The site on this archaeal sigma 54 modulation protein / S30EA ribosomal protein poses a mixed chemical problem. A strand offers backbone hydrogen bonds, while a neighbouring helix sets aromatic rings among charged side chains. How can a 66-residue minibinder cover the greasy parts and still satisfy the polar ones? Structures and binding outcomes here all come from computation, with nothing measured at the bench.

Target: MEKTEQIQLKGIELLDEKEKKIADKLFDEYYTKIKRKIKNLTSLRIHIKEYNKEGKRKKYSINAETVSSGKIFKANSSDWNFAATIHDVFNKILTQAEHAYHTSDQH

Starting binder: QPPYEPPPVNVNLNDPRDRRRVRRELRRLRRQAKGNPEARRIIDEVLRSGLQDYLKAYFRLRRVLQ

Predicted complex (target, then binder):
Amino acid sequence: MEKTEQIQLKGIELLDEKEKKIADKLFDEYYTKIKRKIKNLTSLRIHIKEYNKEGKRKKYSINAETVSSGKIFKANSSDWNFAATIHDVFNKILTQAEHAYHTSDQH
Amino acid sequence: QPPYEPPPVNVNLNDPRDRRRVRRELRRLRRQAKGNPEARRIIDEVLRSGLQDYLKAYFRLRRVLQ
Repeated sequence: MEKTEQIQLKGIELLDEKEKKIADKLFDEYYTKIKRKIKNLTSLRIHIKEYNKEGKRKKYSINAETVSSGKIFKANSSDWNFAATIHDVFNKILTQAEHAYHTSDQH
Repeated sequence: QPPYEPPPVNVNLNDPRDRRRVRRELRRLRRQAKGNPEARRIIDEVLRSGLQDYLKAYFRLRRVLQ
């Protein structure tokens, strides 16, 4: 199926090498799951933010949006653990898709 | 192995200017990836298709270019 016409990945340039490897792996894995659940995806937008408190650990915030024929799924997540933030935001998207397409046999 | 630049992102493929930019950057990346035949195959395939499912190609390239 055909084309994703709008692609926005903001904030990826803020990631260090370790974070980039995590994102590269998890985004690929979740994109595969999204393609299975969301037919005719036309837009994917992901916005990663990092918040530093002077001398403290980074907190991550991710907003995600998928657009398909007549359906938009949005989610956000924040956590001190980058991988956990990615897992949470995409699982929220997939849960919305599952509810919207309640006839899926592929839970 | 040297790091490659990531494929282009933050694009609207309905805009002919963005399509031209993506093609230009993919050709540049292809030259940089001459030691990576899998990356070159992915780039050739997406260019030949007219950027069909570019997002799939983008994520695949990010993994094979590591």

The binder lays a short strand, around its Val11, beside target Ile7, and its third helix spans target Leu9, Asp24, Phe27, Asp28 and Tyr31. Each round edits the best design so far, called the reference. Residues belong to the binder unless marked as the target's.

Problem. Is predicted binding worse after asparagine 10 to serine, asparagine 14 to serine, arginine 63 to phenylalanine and glutamine 66 to asparagine?

Solution. Yes, it is predicted to bind worse, with no reliable placement. In the reference, Asn10 hydrogen-bonds to the backbone of target Leu9, Gln66 to target Asp24, and Arg63 forms a salt bridge with target Asp28. Phenylalanine cannot pair with that acid, and the shorter polar side chains may fall short of their partners.

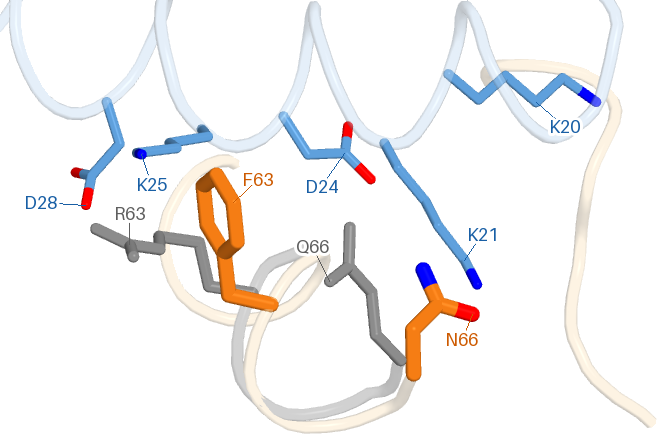
Arginine 63 to phenylalanine and glutamine 66 to asparagine, overlaid on the reference pose near target Asp24 and Asp28, with old side chains gray, new ones orange and target residues blue. Each close-up shows one of several predicted models, with close polar atoms joined by dashes; some don't hold up in repeat predictions, and the text doesn't count them.

Problem. What is the expected binding outcome of tyrosine 54 to isoleucine, phenylalanine 59 to leucine and arginine 62 to aspartate?

Solution. Likely impaired, and the pose is uncertain. These third-helix edits remove the rings resting against target Ile7 and Phe27. They also turn Arg62's salt bridge with target Asp24 into a probable meeting of like charges.

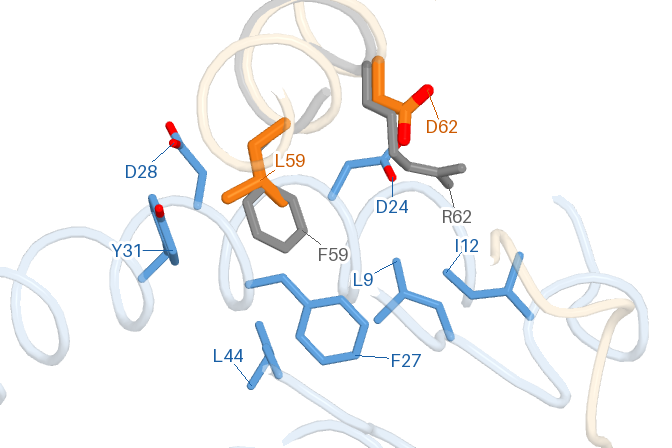
Phenylalanine 59 to leucine and arginine 62 to aspartate, overlaid on the reference pose near target Asp24 and Phe27.

Problem. Are aspartate 53 to phenylalanine, phenylalanine 59 to tyrosine and arginine 62 to glutamine an upgrade?

Solution. No, they are a predicted downgrade, without a dependable pose. Phenylalanine cannot make the hydrogen bond from loop residue Asp53 to target Tyr31, and neutral glutamine cannot form a salt bridge with target Asp24. Tyrosine keeps the ring but may bring an unwelcome hydroxyl near target Phe27.

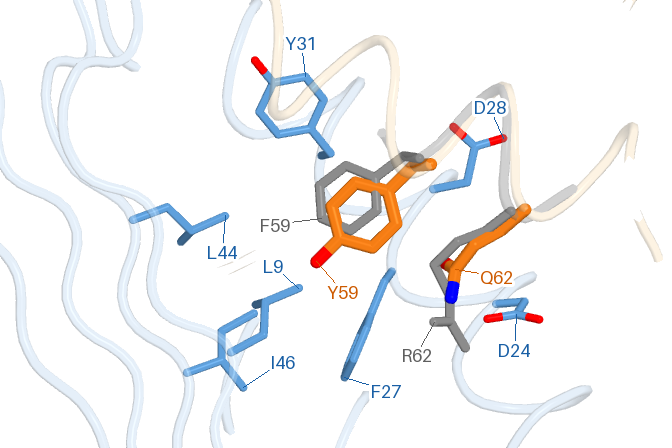
Phenylalanine 59 to tyrosine and arginine 62 to glutamine, overlaid on the reference pose near target Asp24, Phe27 and Tyr31.

Problem. Is predicted binding worse after valine 9 to threonine, glutamate 25 to glycine, glycine 35 to aspartate and glutamine 52 to glutamate?

Solution. No, it is predicted to bind better, and these edits become part of the reference. Threonine, shaped much like valine, still leans on target Leu9. Glu52 grazes target Glu2, while positions 25 and 35 make no lasting contact. Elsewhere, Arg63 gains contact with target Lys25, and Gln66 with target Lys21. No single edit can be credited.

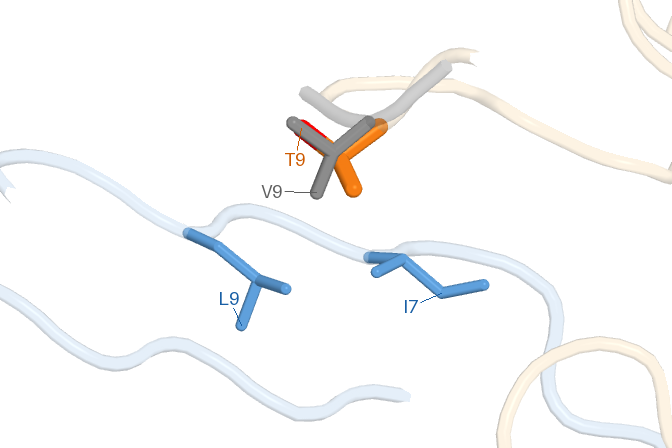
Valine 9 to threonine beside target Ile7 and Leu9.

Problem. What binding outcome is expected from asparagine 14 to aspartate, tyrosine 58 to histidine, phenylalanine 59 to glutamate and arginine 63 to glutamine?

Solution. Likely much impaired, with no trustworthy pose. Phe59 nestles among target Leu9, Phe27, Asp28, Tyr31 and Leu44, a largely greasy setting where a carboxylate is probably costly. Histidine offers target Leu9 a more polar ring than Tyr58 does, and glutamine forfeits Arg63's salt bridges to target Asp28 and Glu29.

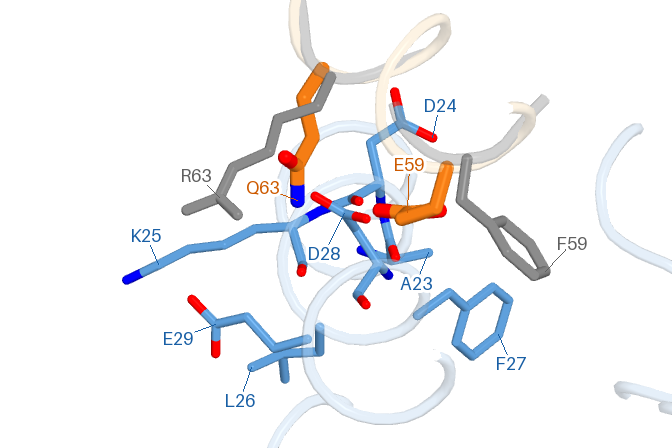
Phenylalanine 59 to glutamate and arginine 63 to glutamine, overlaid on the reference pose near target Phe27, Asp28 and Glu29.

Problem. Are proline 3 to asparagine, asparagine 36 to histidine and glutamate 45 to aspartate an upgrade?

Solution. Yes, they are a large predicted upgrade and are carried forward. None of these positions, two in loops and one in the second helix, holds a contact before or after. Asp53 does settle against target Tyr31, and Arg60 gains a salt bridge to target Asp28, but the contacts do not reveal how the edits cause this.

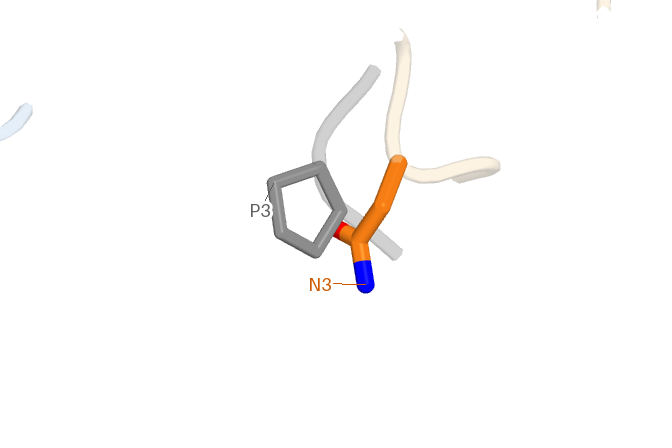
Proline 3 to asparagine, with no target residue near enough to draw.

Problem. Is predicted binding worse after leucine 13 to lysine, arginine 19 to valine and glutamine 66 to asparagine?

Solution. Yes, it is predicted to bind far worse, and its placement is unresolved. Leu13, just past the strand, pairs backbones with target Glu5 and lies against it, an arrangement lysine may disturb. Asparagine may miss Gln66's hydrogen bond to the backbone of target Lys21. First-helix Arg19 only brushes target Glu2.

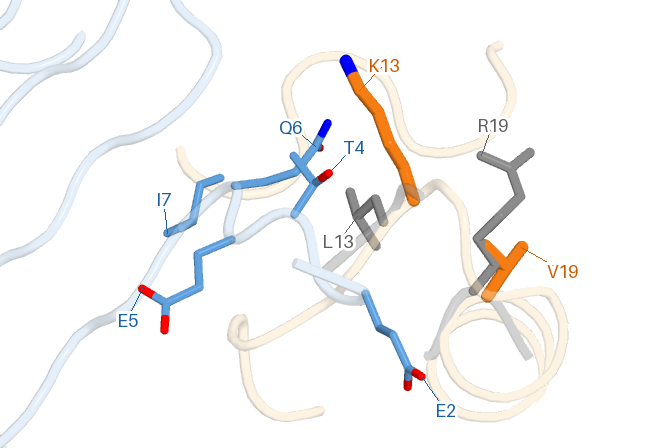
Leucine 13 to lysine and arginine 19 to valine near target Glu2 and Glu5.

Problem. What binding outcome is expected from asparagine 10 to aspartate, valine 11 to isoleucine, asparagine 12 to aspartate and glutamate 52 to glutamine?

Solution. Likely much impaired. The strand stays paired with target Ile7, and the aspartates hydrogen-bond to target Gln8 and Gln6. However, position 10 loses its bond to the backbone of target Leu9, Asp53 its packing with target Tyr31 and salt bridge to target Lys35, and Phe59 its contact with target Leu44. New polar contacts, including Lys56's with target Asp28 and Thr32, apparently cannot compensate.

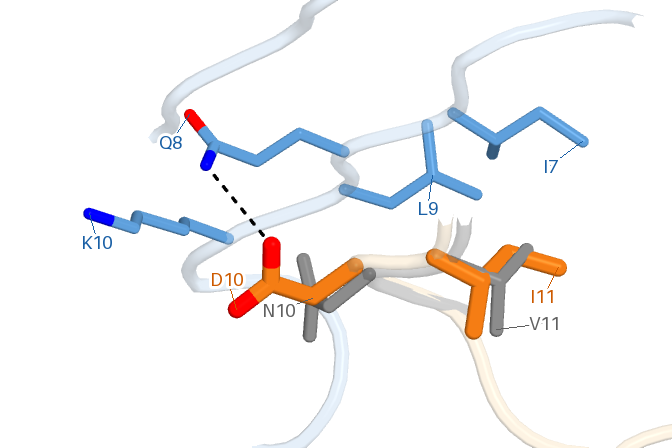
Asparagine 10 to aspartate and valine 11 to isoleucine beside target Ile7, Gln8 and Leu9.

Problem. Are leucine 13 to histidine, leucine 51 to phenylalanine, arginine 62 to glutamate and glutamine 66 to arginine an upgrade?

Solution. No, they are a large predicted downgrade, with no settled pose. Glutamate 62 would face target Asp24 with the same charge, and arginine 66 would bring positive charge toward target Lys21. Either could repel, and Leu13's fit against target Glu5 may suffer too.

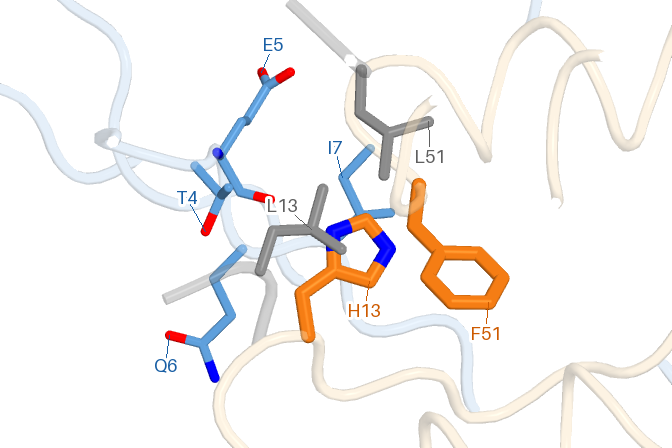
Leucine 13 to histidine and leucine 51 to phenylalanine near target Thr4 and Glu5.

Problem. Is predicted binding worse after proline 6 to tyrosine, aspartate 15 to serine, lysine 34 to arginine and valine 64 to alanine?

Solution. No, it is predicted to bind better, so the reference takes up these edits. None makes a persistent contact, before or after. Thr9 gains a backbone hydrogen bond with target Leu9, while Asn10 lets go of target Ile7, Gln8 and Leu9. This exchange does not clearly explain the gain.

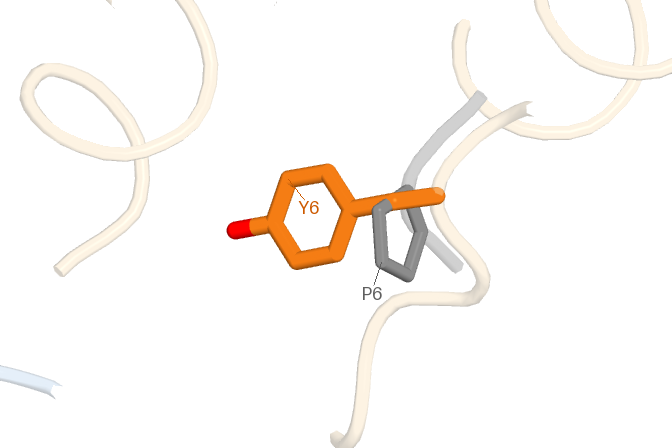
Proline 6 to tyrosine, with no target residue within drawing range.

Problem. What binding outcome is expected from asparagine 14 to valine, aspartate 53 to lysine, arginine 60 to tryptophan and arginine 63 to methionine?

Solution. Likely much impaired, and the pose is in doubt. Valine cannot supply Asn14's side-chain hydrogen bonding near target Glu5. Lysine 53 reverses the charge facing target Lys35, and methionine 63 cannot pair with target Asp28 or Glu29. Lost polar complementarity is the plausible cause.

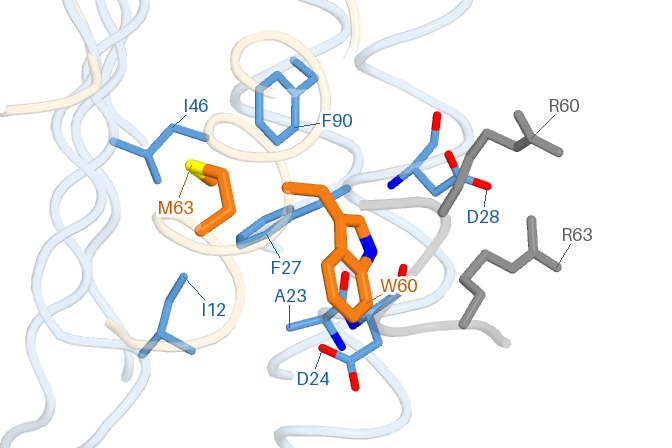
Arginine 63 to methionine and arginine 60 to tryptophan, overlaid on the reference pose near target Asp24, Phe27 and Asp28.

Problem. Are threonine 9 to valine, glutamate 52 to lysine and lysine 56 to arginine an upgrade?

Solution. No, they are a large predicted downgrade. Valine keeps threonine's contacts with target Leu9, and arginine stays against target Tyr31 while adding a hydrogen bond to target Thr32. But position 52 leaves target Met1, Tyr58 leaves target Leu9, and Phe59 leaves target Tyr31. The loosened aromatic packing may be what matters.

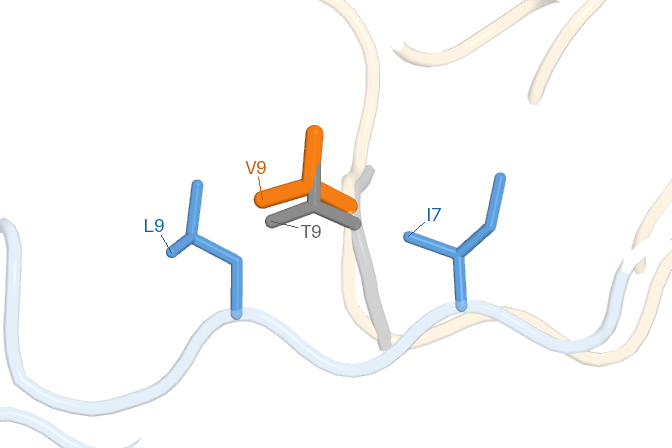
Threonine 9 to valine beside target Ile7 and Leu9.

Problem. Is predicted binding worse after asparagine 12 to glutamine, leucine 13 to threonine, leucine 51 to phenylalanine and phenylalanine 59 to tryptophan?

Solution. Yes, it is predicted to bind worse. Gln12 still meets target Gln6, and position 51 stays clear. Thr13 keeps the backbone bond to target Glu5 but loses leucine's packing. Tryptophan reaches target Ile12 and Asp24 while giving up Tyr31, suggesting that a larger ring sits differently without fitting better.

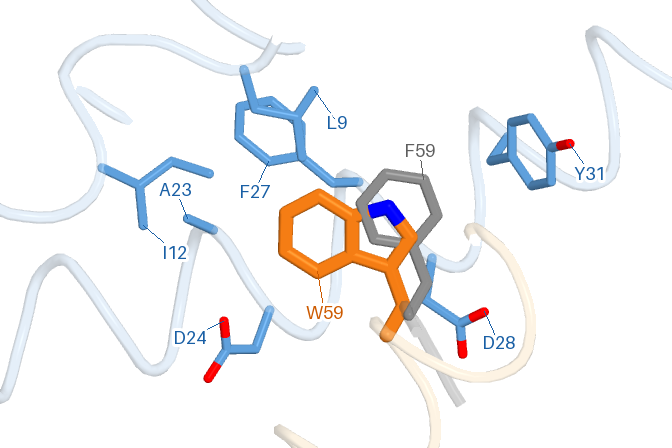
Phenylalanine 59 to tryptophan among target Leu9, Ile12, Asp24, Phe27 and Tyr31.

Problem. What binding outcome is expected from asparagine 14 to aspartate, phenylalanine 59 to valine and glutamine 66 to arginine?

Solution. Likely much impaired, with no credible placement. Valine is probably too small to span target Leu9, Phe27 and Tyr31 as Phe59 does. Aspartate 14 near target Glu5 and arginine 66 near target Lys21 also risk repulsion where neutral amides make hydrogen bonds.

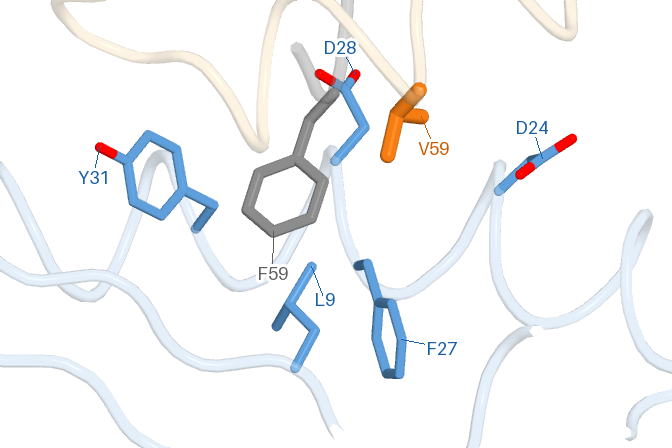
Phenylalanine 59 to valine near target Leu9, Phe27 and Tyr31.

Problem. Are leucine 51 to histidine, arginine 60 to glutamate and arginine 62 to isoleucine an upgrade?

Solution. No, they are a large predicted downgrade, and the pose is unreliable. Isoleucine cannot keep Arg62's salt bridge to target Asp24, and glutamate puts an acid where Arg60 skims target Asp28. The helix probably no longer complements this acidic stretch.

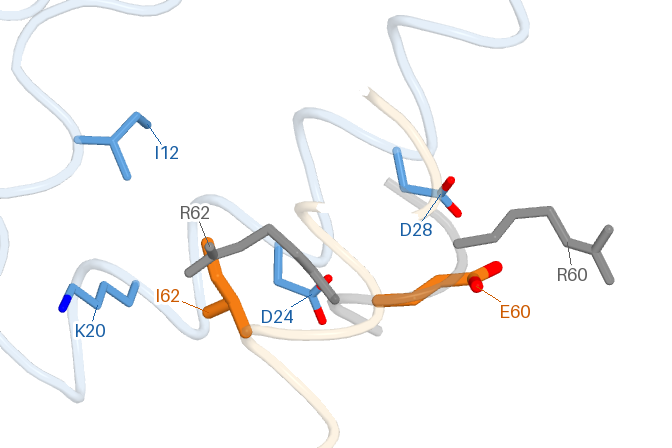
Arginine 62 to isoleucine and arginine 60 to glutamate near target Asp24 and Asp28.

Problem. Is predicted binding worse after asparagine 12 to tyrosine, leucine 51 to methionine and leucine 55 to isoleucine?

Solution. Yes, it is predicted to bind far worse. Yet Ile55 retains leucine's contacts with target Ile7, Tyr31 and Leu44, Tyr12 adds a hydrogen bond to target Gln6, and Met51 grazes target Glu5. Val11 does lose its packing against target Ile7, perhaps because isoleucine branches differently nearby, but the contacts explain little of so large a drop.

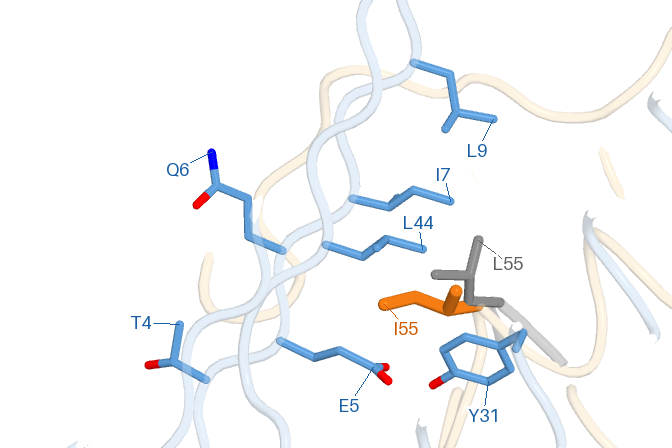
Leucine 55 to isoleucine among target Ile7, Tyr31 and Leu44.

The best design combines the edits of rounds 4, 6 and 10. It has a confidently modelled interface and is predicted to bind far better than the start.

Final binder: QPNYEYPPTNVNLNSPRDRRRVRRGLRRLRRQARDHPEARRIIDDVLRSGLEDYLKAYFRLRRALQ

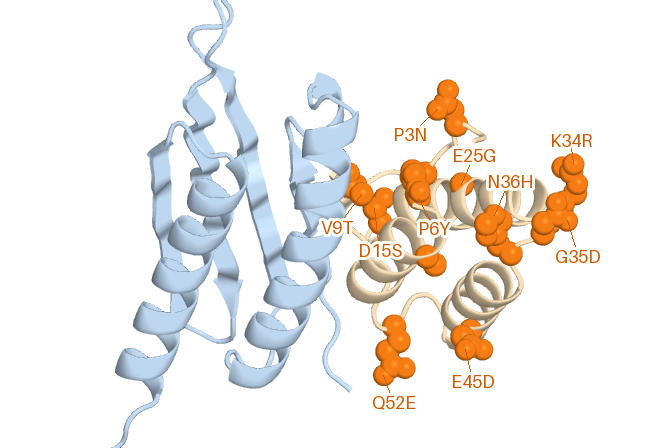
The whole final complex, with the target pale blue, the binder pale orange and side chains that differ from the start as orange spheres.

What does this target want? Edits always come in groups, and the gains come mostly with changes away from the interface, so preferences at single positions are inferences. The predictions favor backbone pairing from Thr9, Val11 and Leu13 to target Leu9, Ile7 and Glu5. Beside that, they favor a hydrophobic face of Tyr54, Leu55, Tyr58 and Phe59 over target Ile7, Leu9, Phe27, Tyr31 and Leu44.

Around this core, they favor arginines at 62 and 63 for target Asp24, Asp28 and Glu29, aspartate at 53 for target Tyr31 and Lys35, and neutral amides at 14 and 66. They argue against resizing or charging Phe59, replacing Leu13, neutralizing or reversing the paired charges, and trading established packing for extra hydrogen bonds.